# A nanobody interface with a RelE/ParE family toxin

## The target and its site

The target is a RelE/ParE family toxin from a type II toxin-antitoxin system of Pseudomonadota, and the sequence shown may be a single domain of the protein. The binder is a nanobody, numbered sequentially along its chain rather than by an antibody convention. Every structure and every effect on binding described here is predicted by computation, not measured.

Target sequence: MKIVWTDSAKDDLINIRQYLKQSVSLQYAMKVTREVGDEVTSLIQWRSKGTYVNELEELNLSQYRQLLAGQYRIVFERGDGEIFTIHMVCHTSRNLEALLRRRILSS

Starting nanobody: QVQLQESGGGLVQAGGSLRLSCAASGSVSGIKNMTWYRQAPGKQREWVATMFSDGDTFYASSVEGRFTLSRDNAKNTVYLQMNSLKPEDTAVYYCNLATSYRHYWGQGTQVTVSS

Predicted starting complex, target first:
């Protein structure tokens, strides 16, 4: 089992950390990013974890799943060979459909 | 299924104190954190404070030093002790409970601080 982060998903974490550091504190930013990382690594032990992304399931893209880590949504893809790819991390208040269109459906 | 019930809101003079409660009922497992938000009329919802399942607490700068989170695990309840209240603290306060799969929201409790 292997977990891979896209460059965009890594940038998401960097941006979240900087935003929280400036708006709250470094300690809170570190806590939140650790909680995101822990939720992702939990997939190693709990491979069936996550729910469908409704917007993508309606397009017959059921390989995409989501998890929550506090107020943040993690969108990942279950791929062949037990490779799970992390595509996006975003605040749950964000317009998920617009973000999915930009990140996953644009090509 | 989890249900959240906020209580403890009301009217108080500036400088006074209130204690809000957020009680969770039902099958309460997989809790990652509990968060208080507030929303004043005409303003966007504002983060107030979060308690993580390991007991770590974090506060918005506008309330740090005046508000304190605590919990009673036997009652599945998180408390927000609000001291030295200011008119700027007037808002509807909402409790949010987060798990790996969903958020639960309470209906909110009104806090009004008069000068």
């Amino acid at each position: 089992m292997k977990i891979v982060w896209t460059d965009s998903a890594k940038d998401d974490l960097i941006n979240i950390r900087q935003y929280l550091k400036q708006s709250v504190s470094l300690q809170y930013a570190m806590k939140v990013t650790r909680e995101v990382g822990d939720e992702v690594t939990s997939l190693i032990q709990w491979r069936s974890k996550g729910t469908y992304v409704n917007e993508l399931e309606e397009l017959n893209l059921s390989q995409y799943r989501q998890l929550l880590a506090g107020q943040y949504r993690i969108v990942f893809e279950r791929g062949d060979g037990e490779i799970f790819t992390i595509h996006m991390v975003c605040h749950t208040s964000r317009n998920l459909e617009a973000l999915l269109r930009r990140r996953i459906l644009s090509s | 299924q989890v249900q959240l019930q906020e209580s403890g809101g009301g009217l108080v003079q500036a400088g006074g104190s209130l204690r809000l409660s957020c009680a969770a009922s039902g099958s309460v497992s997989g809790i990652k954190n509990m968060t208080w938000y507030r929303q004043a009329p005409g303003k966007q919802r504002e983060w107030v404070a979060t308690m993580f399942s390991d007991g770590d607490t974090f506060y918005a700068s506008s309330v740090e030093g005046r508000f304190t989170l605590s919990r009673d695990n036997a009652k599945n309840t998180v408390y927000l002790q609000m001291n030295s209240l200011k008119p700027e603290d007037t808002a509807v306060y909402y409790c949010n409970l987060a798990t790996s799969y969903r958020h639960y929201w309470g209906q909110g409790t009104q806090v009004t601080v008069s000068s």

The site on the toxin has a helical part, including Val24, Gln27, Tyr28, Lys31, Glu35 and Glu39. The rest consists of the strand residues Leu67 and Leu68 and the loops bearing Lys49 to Thr51, Gly70, Gln71 and Thr92. In the starting model, the nanobody's CDR2 and framework Trp47 lie against the helical part, while Lys32 in CDR1 pairs with the toxin's Glu39. CDR3 covers the strand and loops, and framework Tyr37 hydrogen-bonds to the toxin's Gln71.

Each step makes one mutation in the nanobody and compares the result with the current lead, the best design up to that point. At first, this is the starting design.

## CDR2 and the neighboring CDR1

The first step, p.Phe52Leu in CDR2, is predicted to be very harmful. The original ring rests against the toxin's Tyr28, Lys31 and Glu35, and with leucine the complex cannot be modelled with confidence. Leucine is also hydrophobic, but it probably cannot replace the broad, flat surface that phenylalanine offers to the helix.

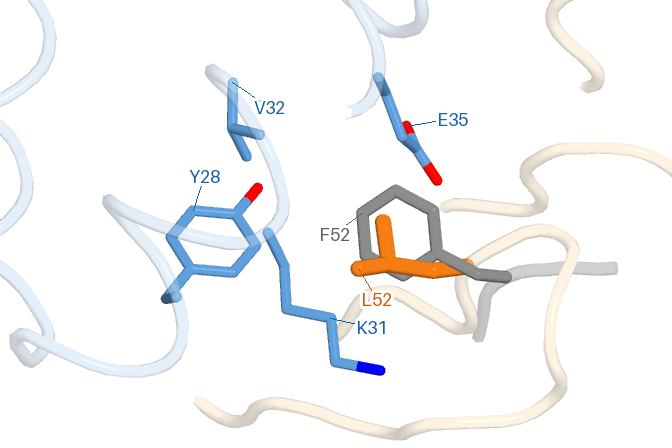
The p.Phe52Leu mutation beside toxin Tyr28, Lys31, Val32 and Glu35, with the old side chain in gray, the new one in orange and the target's residues in blue. These views use one predicted model apiece and draw its polar contacts as dashes; the discussion ignores those that don't recur across predictions.

In CDR1, p.Asn33Gly ranks far lower than the current lead. Asn33 only grazes the toxin's Gly70 and Gln71, yet the glycine variant has no reliable placement. Such faint contacts do not explain the loss, though glycine may leave the loop too flexible.

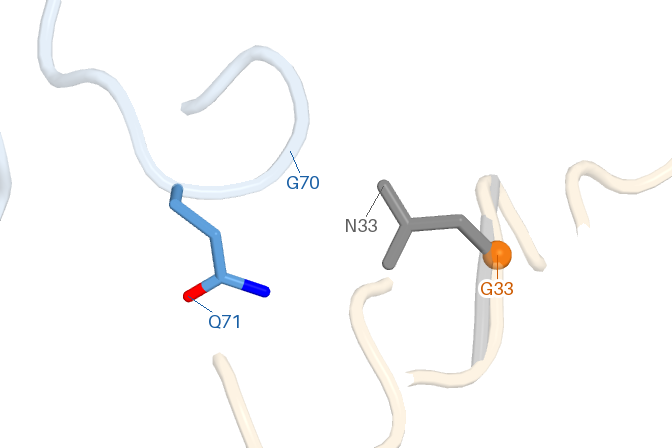
The p.Asn33Gly variant laid onto the earlier pose, near toxin Gly70 and Gln71.

Back in CDR2, p.Asp54Tyr is predicted to be strongly deleterious. Asp54 forms a salt bridge with the toxin's Lys31, which a bulky, neutral tyrosine cannot do. No dependable binding geometry emerges for the variant.

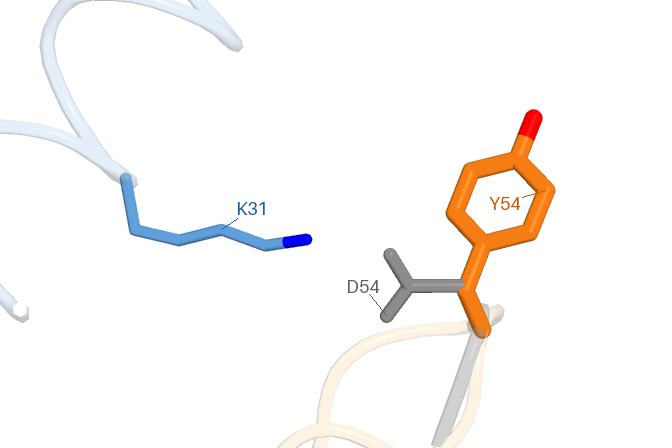
The p.Asp54Tyr variant superimposed on the earlier pose, with toxin Lys31.

A smaller replacement, p.Asp54Ser, is computed to be highly unfavorable. Serine is compact and polar, but it has no charge to offer the toxin's Lys31, and the pose is again uncertain. The bulk of tyrosine is therefore unlikely to be the whole reason for the previous result.

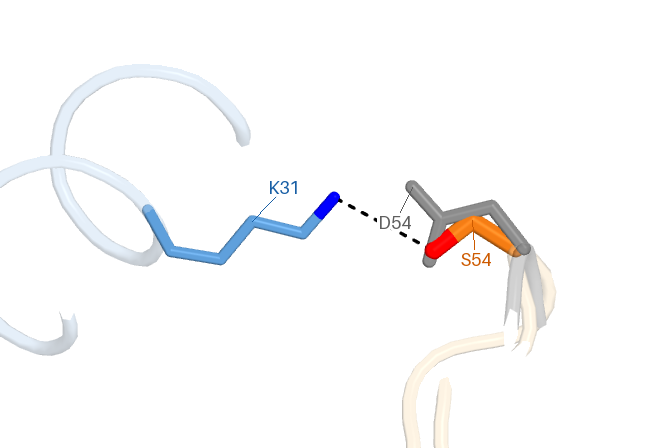
Close-up of p.Asp54Ser next to toxin Lys31.

## The end of CDR3 and the surface around toxin Lys31

The CDR3 mutation p.His103Asp is predicted to be harmful. Histidine hydrogen-bonds to the backbone of the toxin's Gly70 and lies against Gln71 and Thr92, whereas aspartate merely brushes Leu68. The nanobody's Tyr101 gains contact with toxin Lys49, but this does not compensate. Aspartate is shorter and normally cannot donate a hydrogen bond, which may leave it poorly matched to these loops.

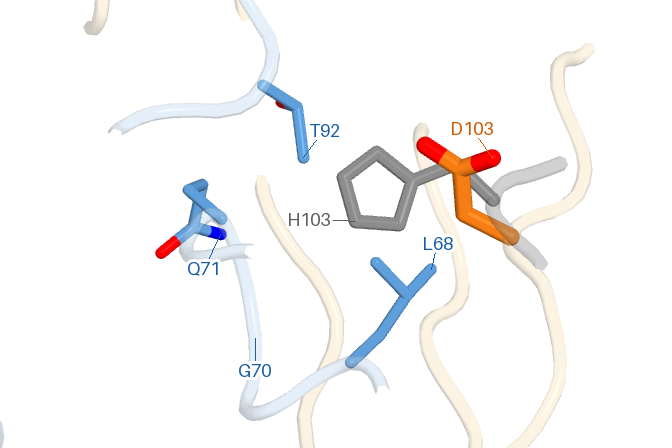
Position 103 in p.His103Asp, among toxin Leu68, Gly70, Gln71 and Thr92.

With p.Asp54Gly in CDR2, the design ranks much lower. Removing the side chain removes the salt bridge to the toxin's Lys31, and confidence in the pose goes with it. Glycine often suits tight turns, but any such benefit seems unable to offset the missing carboxylate.

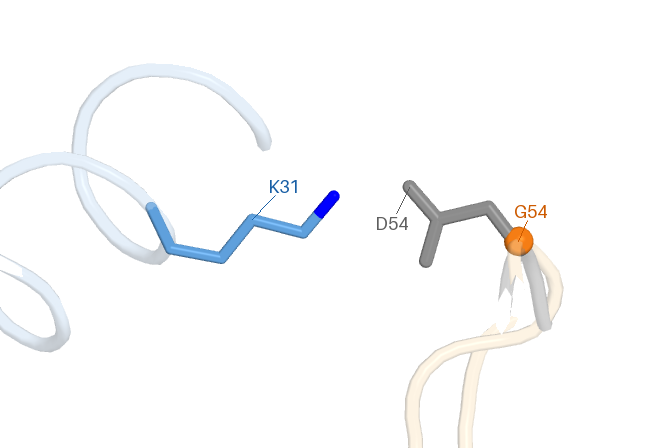
The site of p.Asp54Gly, shown with toxin Lys31.

Two residues along, p.Asp56Val is computed to be very unfavorable. Asp56 both lies against the toxin's Lys31 and forms a salt bridge with it. Valine could in principle touch the hydrocarbon part of a lysine, but it cannot pair with the charged tip, and the variant yields no trustworthy complex.

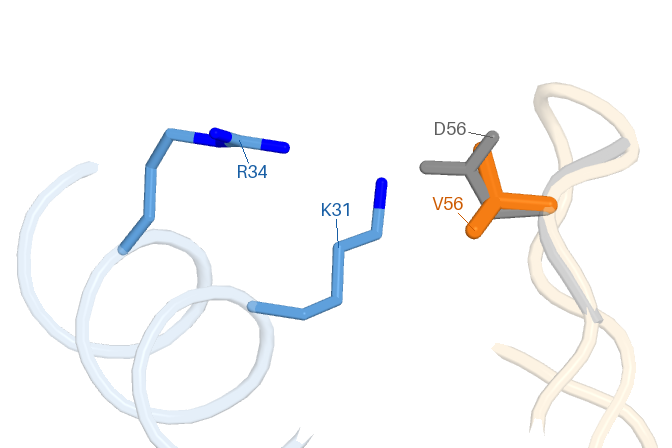
The p.Asp56Val variant placed on the earlier pose, beside toxin Lys31 and Arg34.

The next step, p.Phe52Tyr, is predicted to be severely deleterious. It retains the ring that meets the toxin's Tyr28, Lys31 and Glu35 and adds only a hydroxyl, yet the binding mode becomes uncertain. Taken with the leucine result, this suggests a close fit to phenylalanine, with little room for a polar group at the tip.

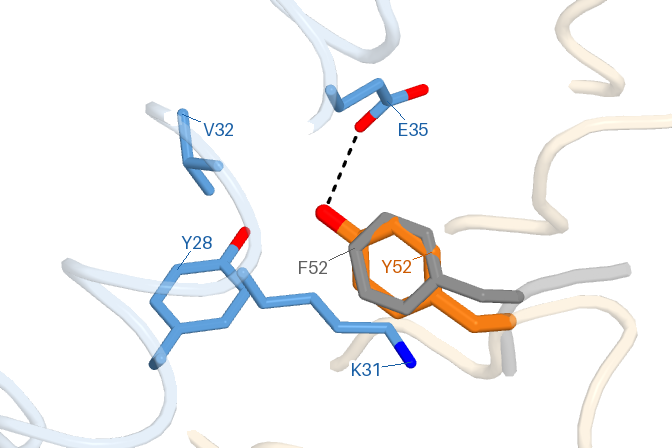
Close-up of p.Phe52Tyr with toxin Tyr28, Lys31, Val32 and Glu35.

For p.Asp56Trp, the predicted effect is very harmful. An indole ring can lie favorably against a cation, but here it replaces the salt bridge to the toxin's Lys31 and no confident arrangement results. Valine and tryptophan differ greatly in size, so their shared lack of charge is the simplest explanation.

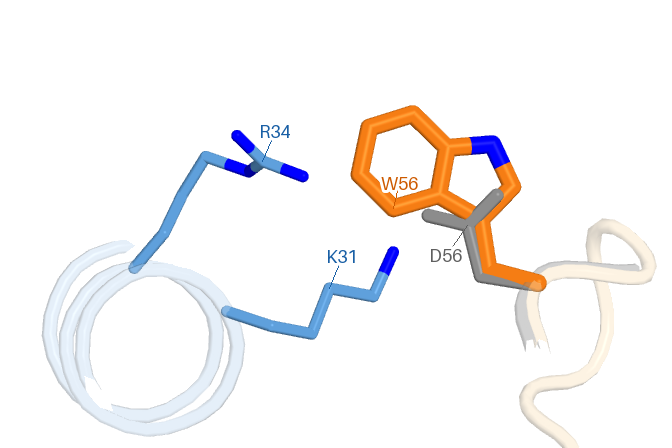
The p.Asp56Trp variant overlaid on the earlier pose, near toxin Lys31 and Arg34.

The p.Asp54Phe variant ranks far below the current lead. Phenylalanine gives up the ionic link to the toxin's Lys31, and the nanobody's placement is unresolved. Tyrosine, serine, glycine and phenylalanine all fare badly at this position, which points to a need for the negative charge.

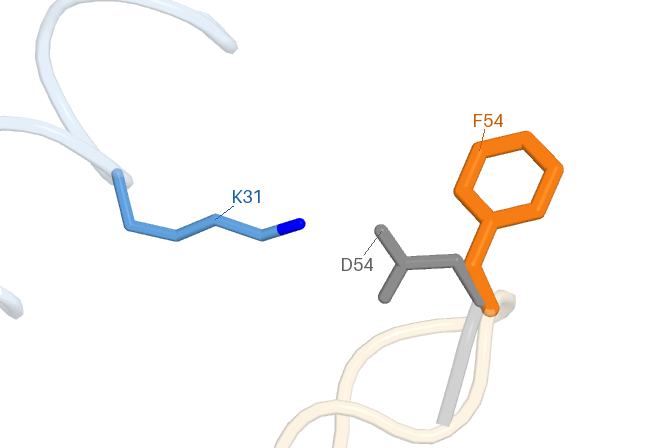
The p.Asp54Phe variant laid onto the earlier pose, with toxin Lys31.

## The loops facing toxin Leu68 and Gly70

In CDR1, p.Asn33Phe is computed to be strongly unfavorable. Where asparagine lightly touches the toxin's Gly70 and Gln71, phenylalanine sits against Glu58 and Leu59, with the nanobody in a different pose. The ring may be too large for the original arrangement, so its new contacts cannot be read as additions to that interface.

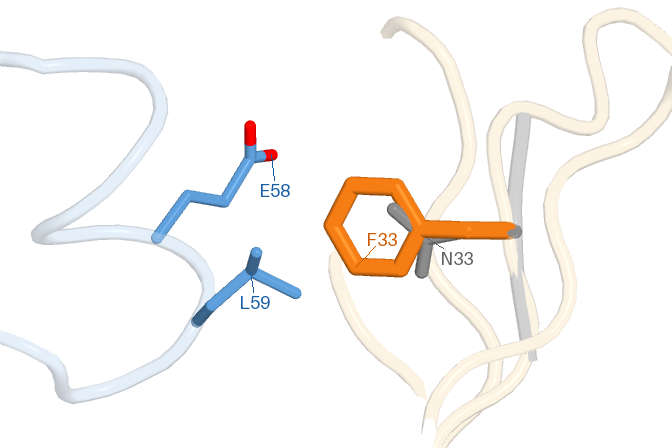
The p.Asn33Phe mutation near toxin Glu58 and Leu59, with the old binder laid onto the new pose.

The CDR3 mutation p.Tyr101Ser is predicted to be very harmful. The tyrosine ring covers the toxin's Gly50 and Thr51, and the serine variant cannot be positioned reliably. Serine keeps a hydroxyl but has none of the ring's surface, which is probably what this loop of the toxin needs.

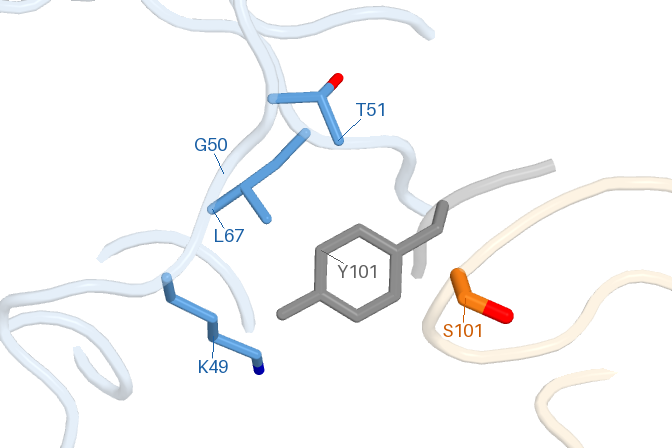
The p.Tyr101Ser variant superimposed on the earlier pose, by toxin Lys49, Gly50, Thr51 and Leu67.

Nearby, p.Thr99Val ranks much lower. Thr99 makes only glancing contact with the toxin's Leu68, and valine has nearly the same shape, yet no convincing pose is found. The contacts do not account for this, although the threonine hydroxyl might help to organize CDR3.

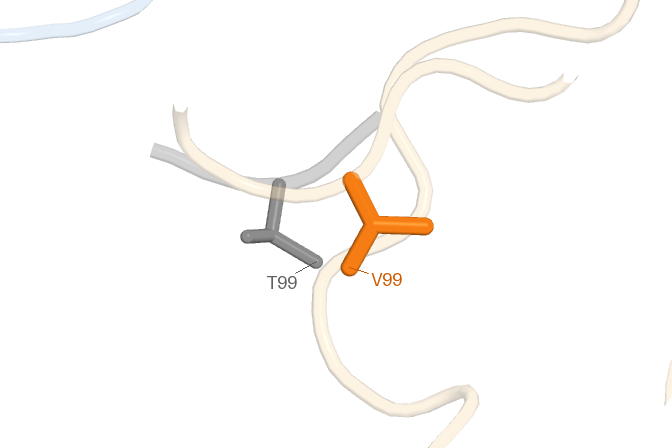
Close-up of p.Thr99Val, with no toxin residue near enough to be drawn.

The following step, p.His103Gln, is predicted to be beneficial. Glutamine preserves histidine's hydrogen bond to the backbone of the toxin's Gly70, and it forms hydrogen bonds with Gln71 and Thr92, which histidine only rests against. Its flexible amide can both donate and accept, and reaches farther than aspartate, which plausibly suits these polar loops. This variant becomes the current lead, and Gln103 is carried forward.

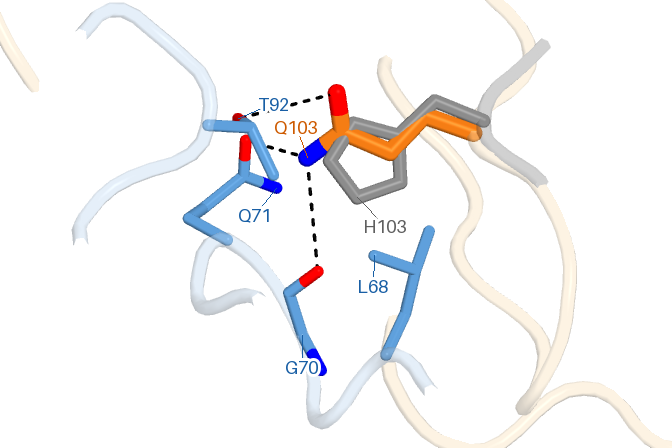
The p.His103Gln mutation among toxin Leu68, Gly70, Gln71 and Thr92.

## Aromatic contacts and the small residues of CDR1 and CDR3

In CDR2, p.Phe58Tyr is computed to be unfavorable relative to the current lead. Both rings lie against the toxin's Gln27, Tyr28 and Lys31, so the contacts do not explain the difference. The added hydroxyl may lose contact with water without finding a partner.

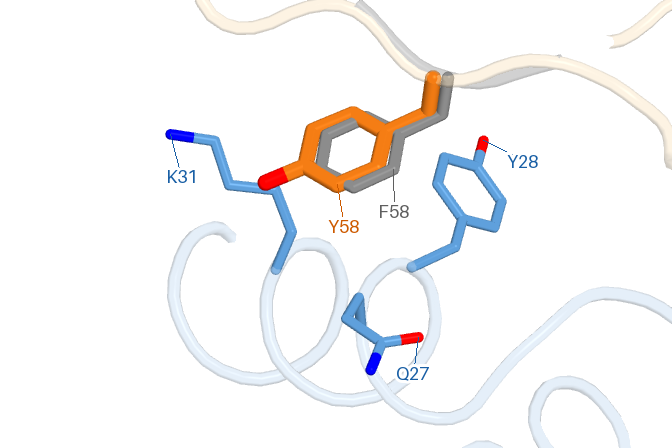
Close-up of p.Phe58Tyr with toxin Gln27, Tyr28 and Lys31.

At the CDR3 threonine, p.Thr99Ile is predicted to be highly deleterious. The original residue scarcely reaches the toxin's Leu68, and the larger isoleucine leaves the pose in doubt. Both valine and isoleucine keep threonine's branching while losing its hydroxyl, consistent with a role for that group within the nanobody.

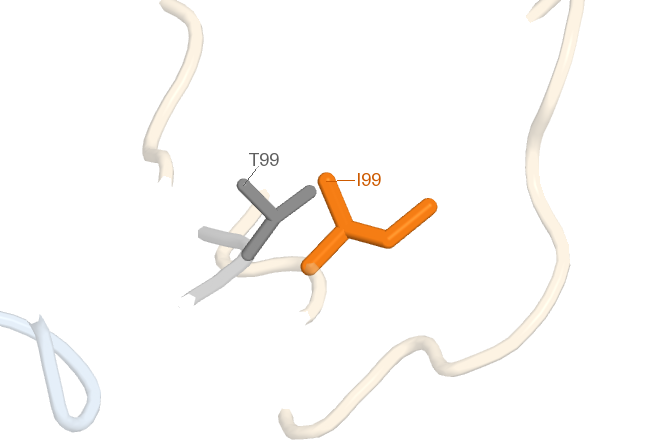
The site of p.Thr99Ile, where no toxin residue is close enough to appear.

The p.Tyr101Trp variant ranks lower. In the current lead, Tyr101 lies against the toxin's Gly50, Thr51 and Leu67, whereas tryptophan only skims Lys49 and Leu68. The larger ring apparently cannot settle in the same place. The penalty is milder than with serine, suggesting that an aromatic ring helps but that its shape also matters.

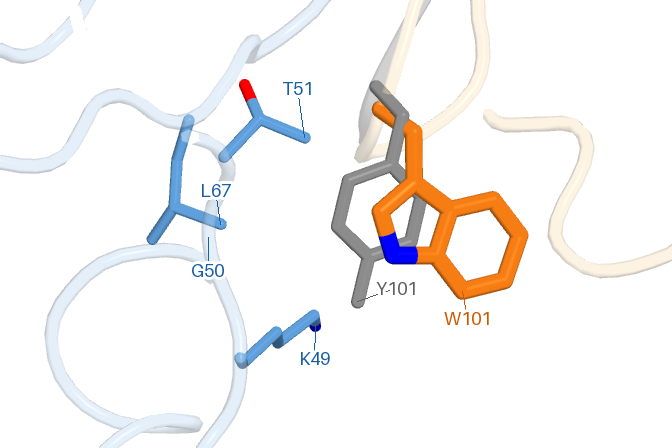
The p.Tyr101Trp mutation beside toxin Lys49, Gly50, Thr51 and Leu67.

In CDR1, p.Asn33Thr is predicted to be helpful. Asparagine's faint contact with the toxin's Gly70 gives way to firm packing by threonine. A compact, branched side chain may fill a space that glycine leaves empty and phenylalanine overfills. The gain comes even though the nanobody's Asp54 now lies near the like charge of toxin Glu35. Thr33 joins Gln103 in the current lead.

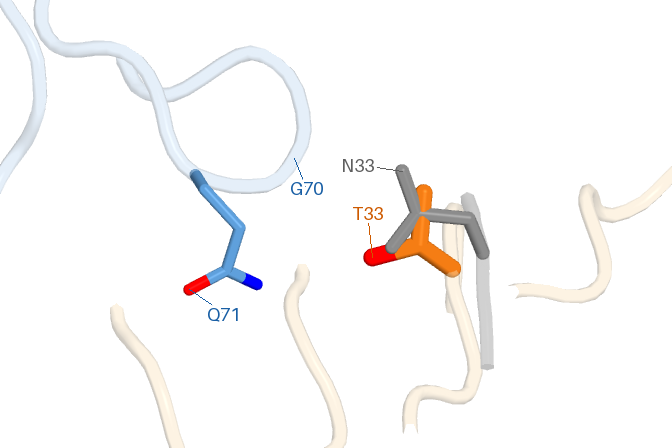
Close-up of p.Asn33Thr with toxin Gly70 and Gln71.

In CDR3, p.Ser100Gly is computed to be very unfavorable. The backbone hydrogen bond with the toxin's Leu68 survives, but the bond to Glu39 disappears along with the serine side chain. The nanobody's Asn96 also loses its hydrogen bond to toxin Gln71. Serine therefore seems both to engage the target and to steady the rest of the loop.

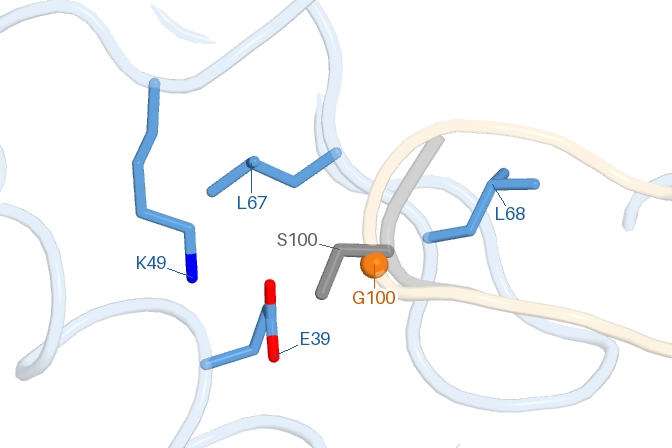
The p.Ser100Gly mutation near toxin Glu39, Lys49, Leu67 and Leu68.

## The assembled interface

The best design overall carries p.Asn33Thr and p.His103Gln. It ranks far higher than the starting nanobody, and its interface is predicted with confidence. In this model Gln103 still hydrogen-bonds to the toxin's Gln71 and Thr92, although its bond to the Gly70 backbone is no longer seen.

Final nanobody: QVQLQESGGGLVQAGGSLRLSCAASGSVSGIKTMTWYRQAPGKQREWVATMFSDGDTFYASSVEGRFTLSRDNAKNTVYLQMNSLKPEDTAVYYCNLATSYRQYWGQGTQVTVSS

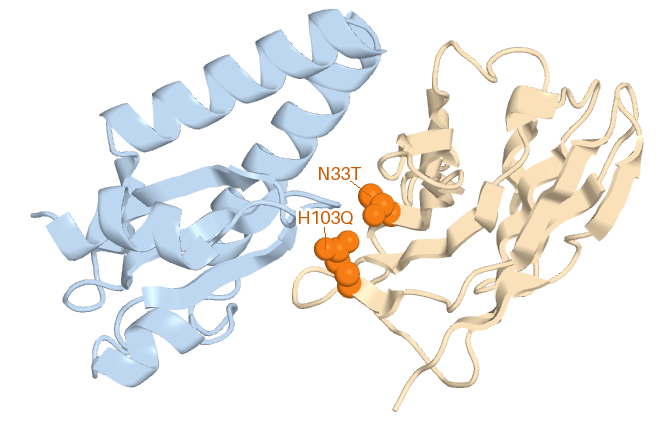
The whole final complex, with the toxin in pale blue, the nanobody in pale orange and the side chains that differ from the start as orange spheres.

Against the toxin's helical surface, the predictions favor phenylalanine at binder positions 52 and 58, lying on Tyr28 and Lys31, with aspartates at 54 and 56 pairing with that lysine. Along the strand and loops, they favor Ser100 bonding to toxin Glu39 and Leu68, and Tyr101 covering Gly50 and Thr51. They also favor a compact threonine at 33 against toxin Gly70, and a glutamine at 103 that can hydrogen-bond to Gln71 and Thr92. The binder's Lys32, Tyr37, Trp47, Asn96 and Ala98 also make contacts, but are never varied, so their best identities remain open.

The same predictions argue against neutral replacements for either aspartate, a hydroxyl on either phenylalanine, and leucine at 52. They also disfavor glycine at 33 or 100, a large ring at 33, serine or tryptophan at 101, and aspartate at 103. Thr99 appears best left in place, since hydrophobic substitutes are computed to be costly even though it hardly meets the toxin.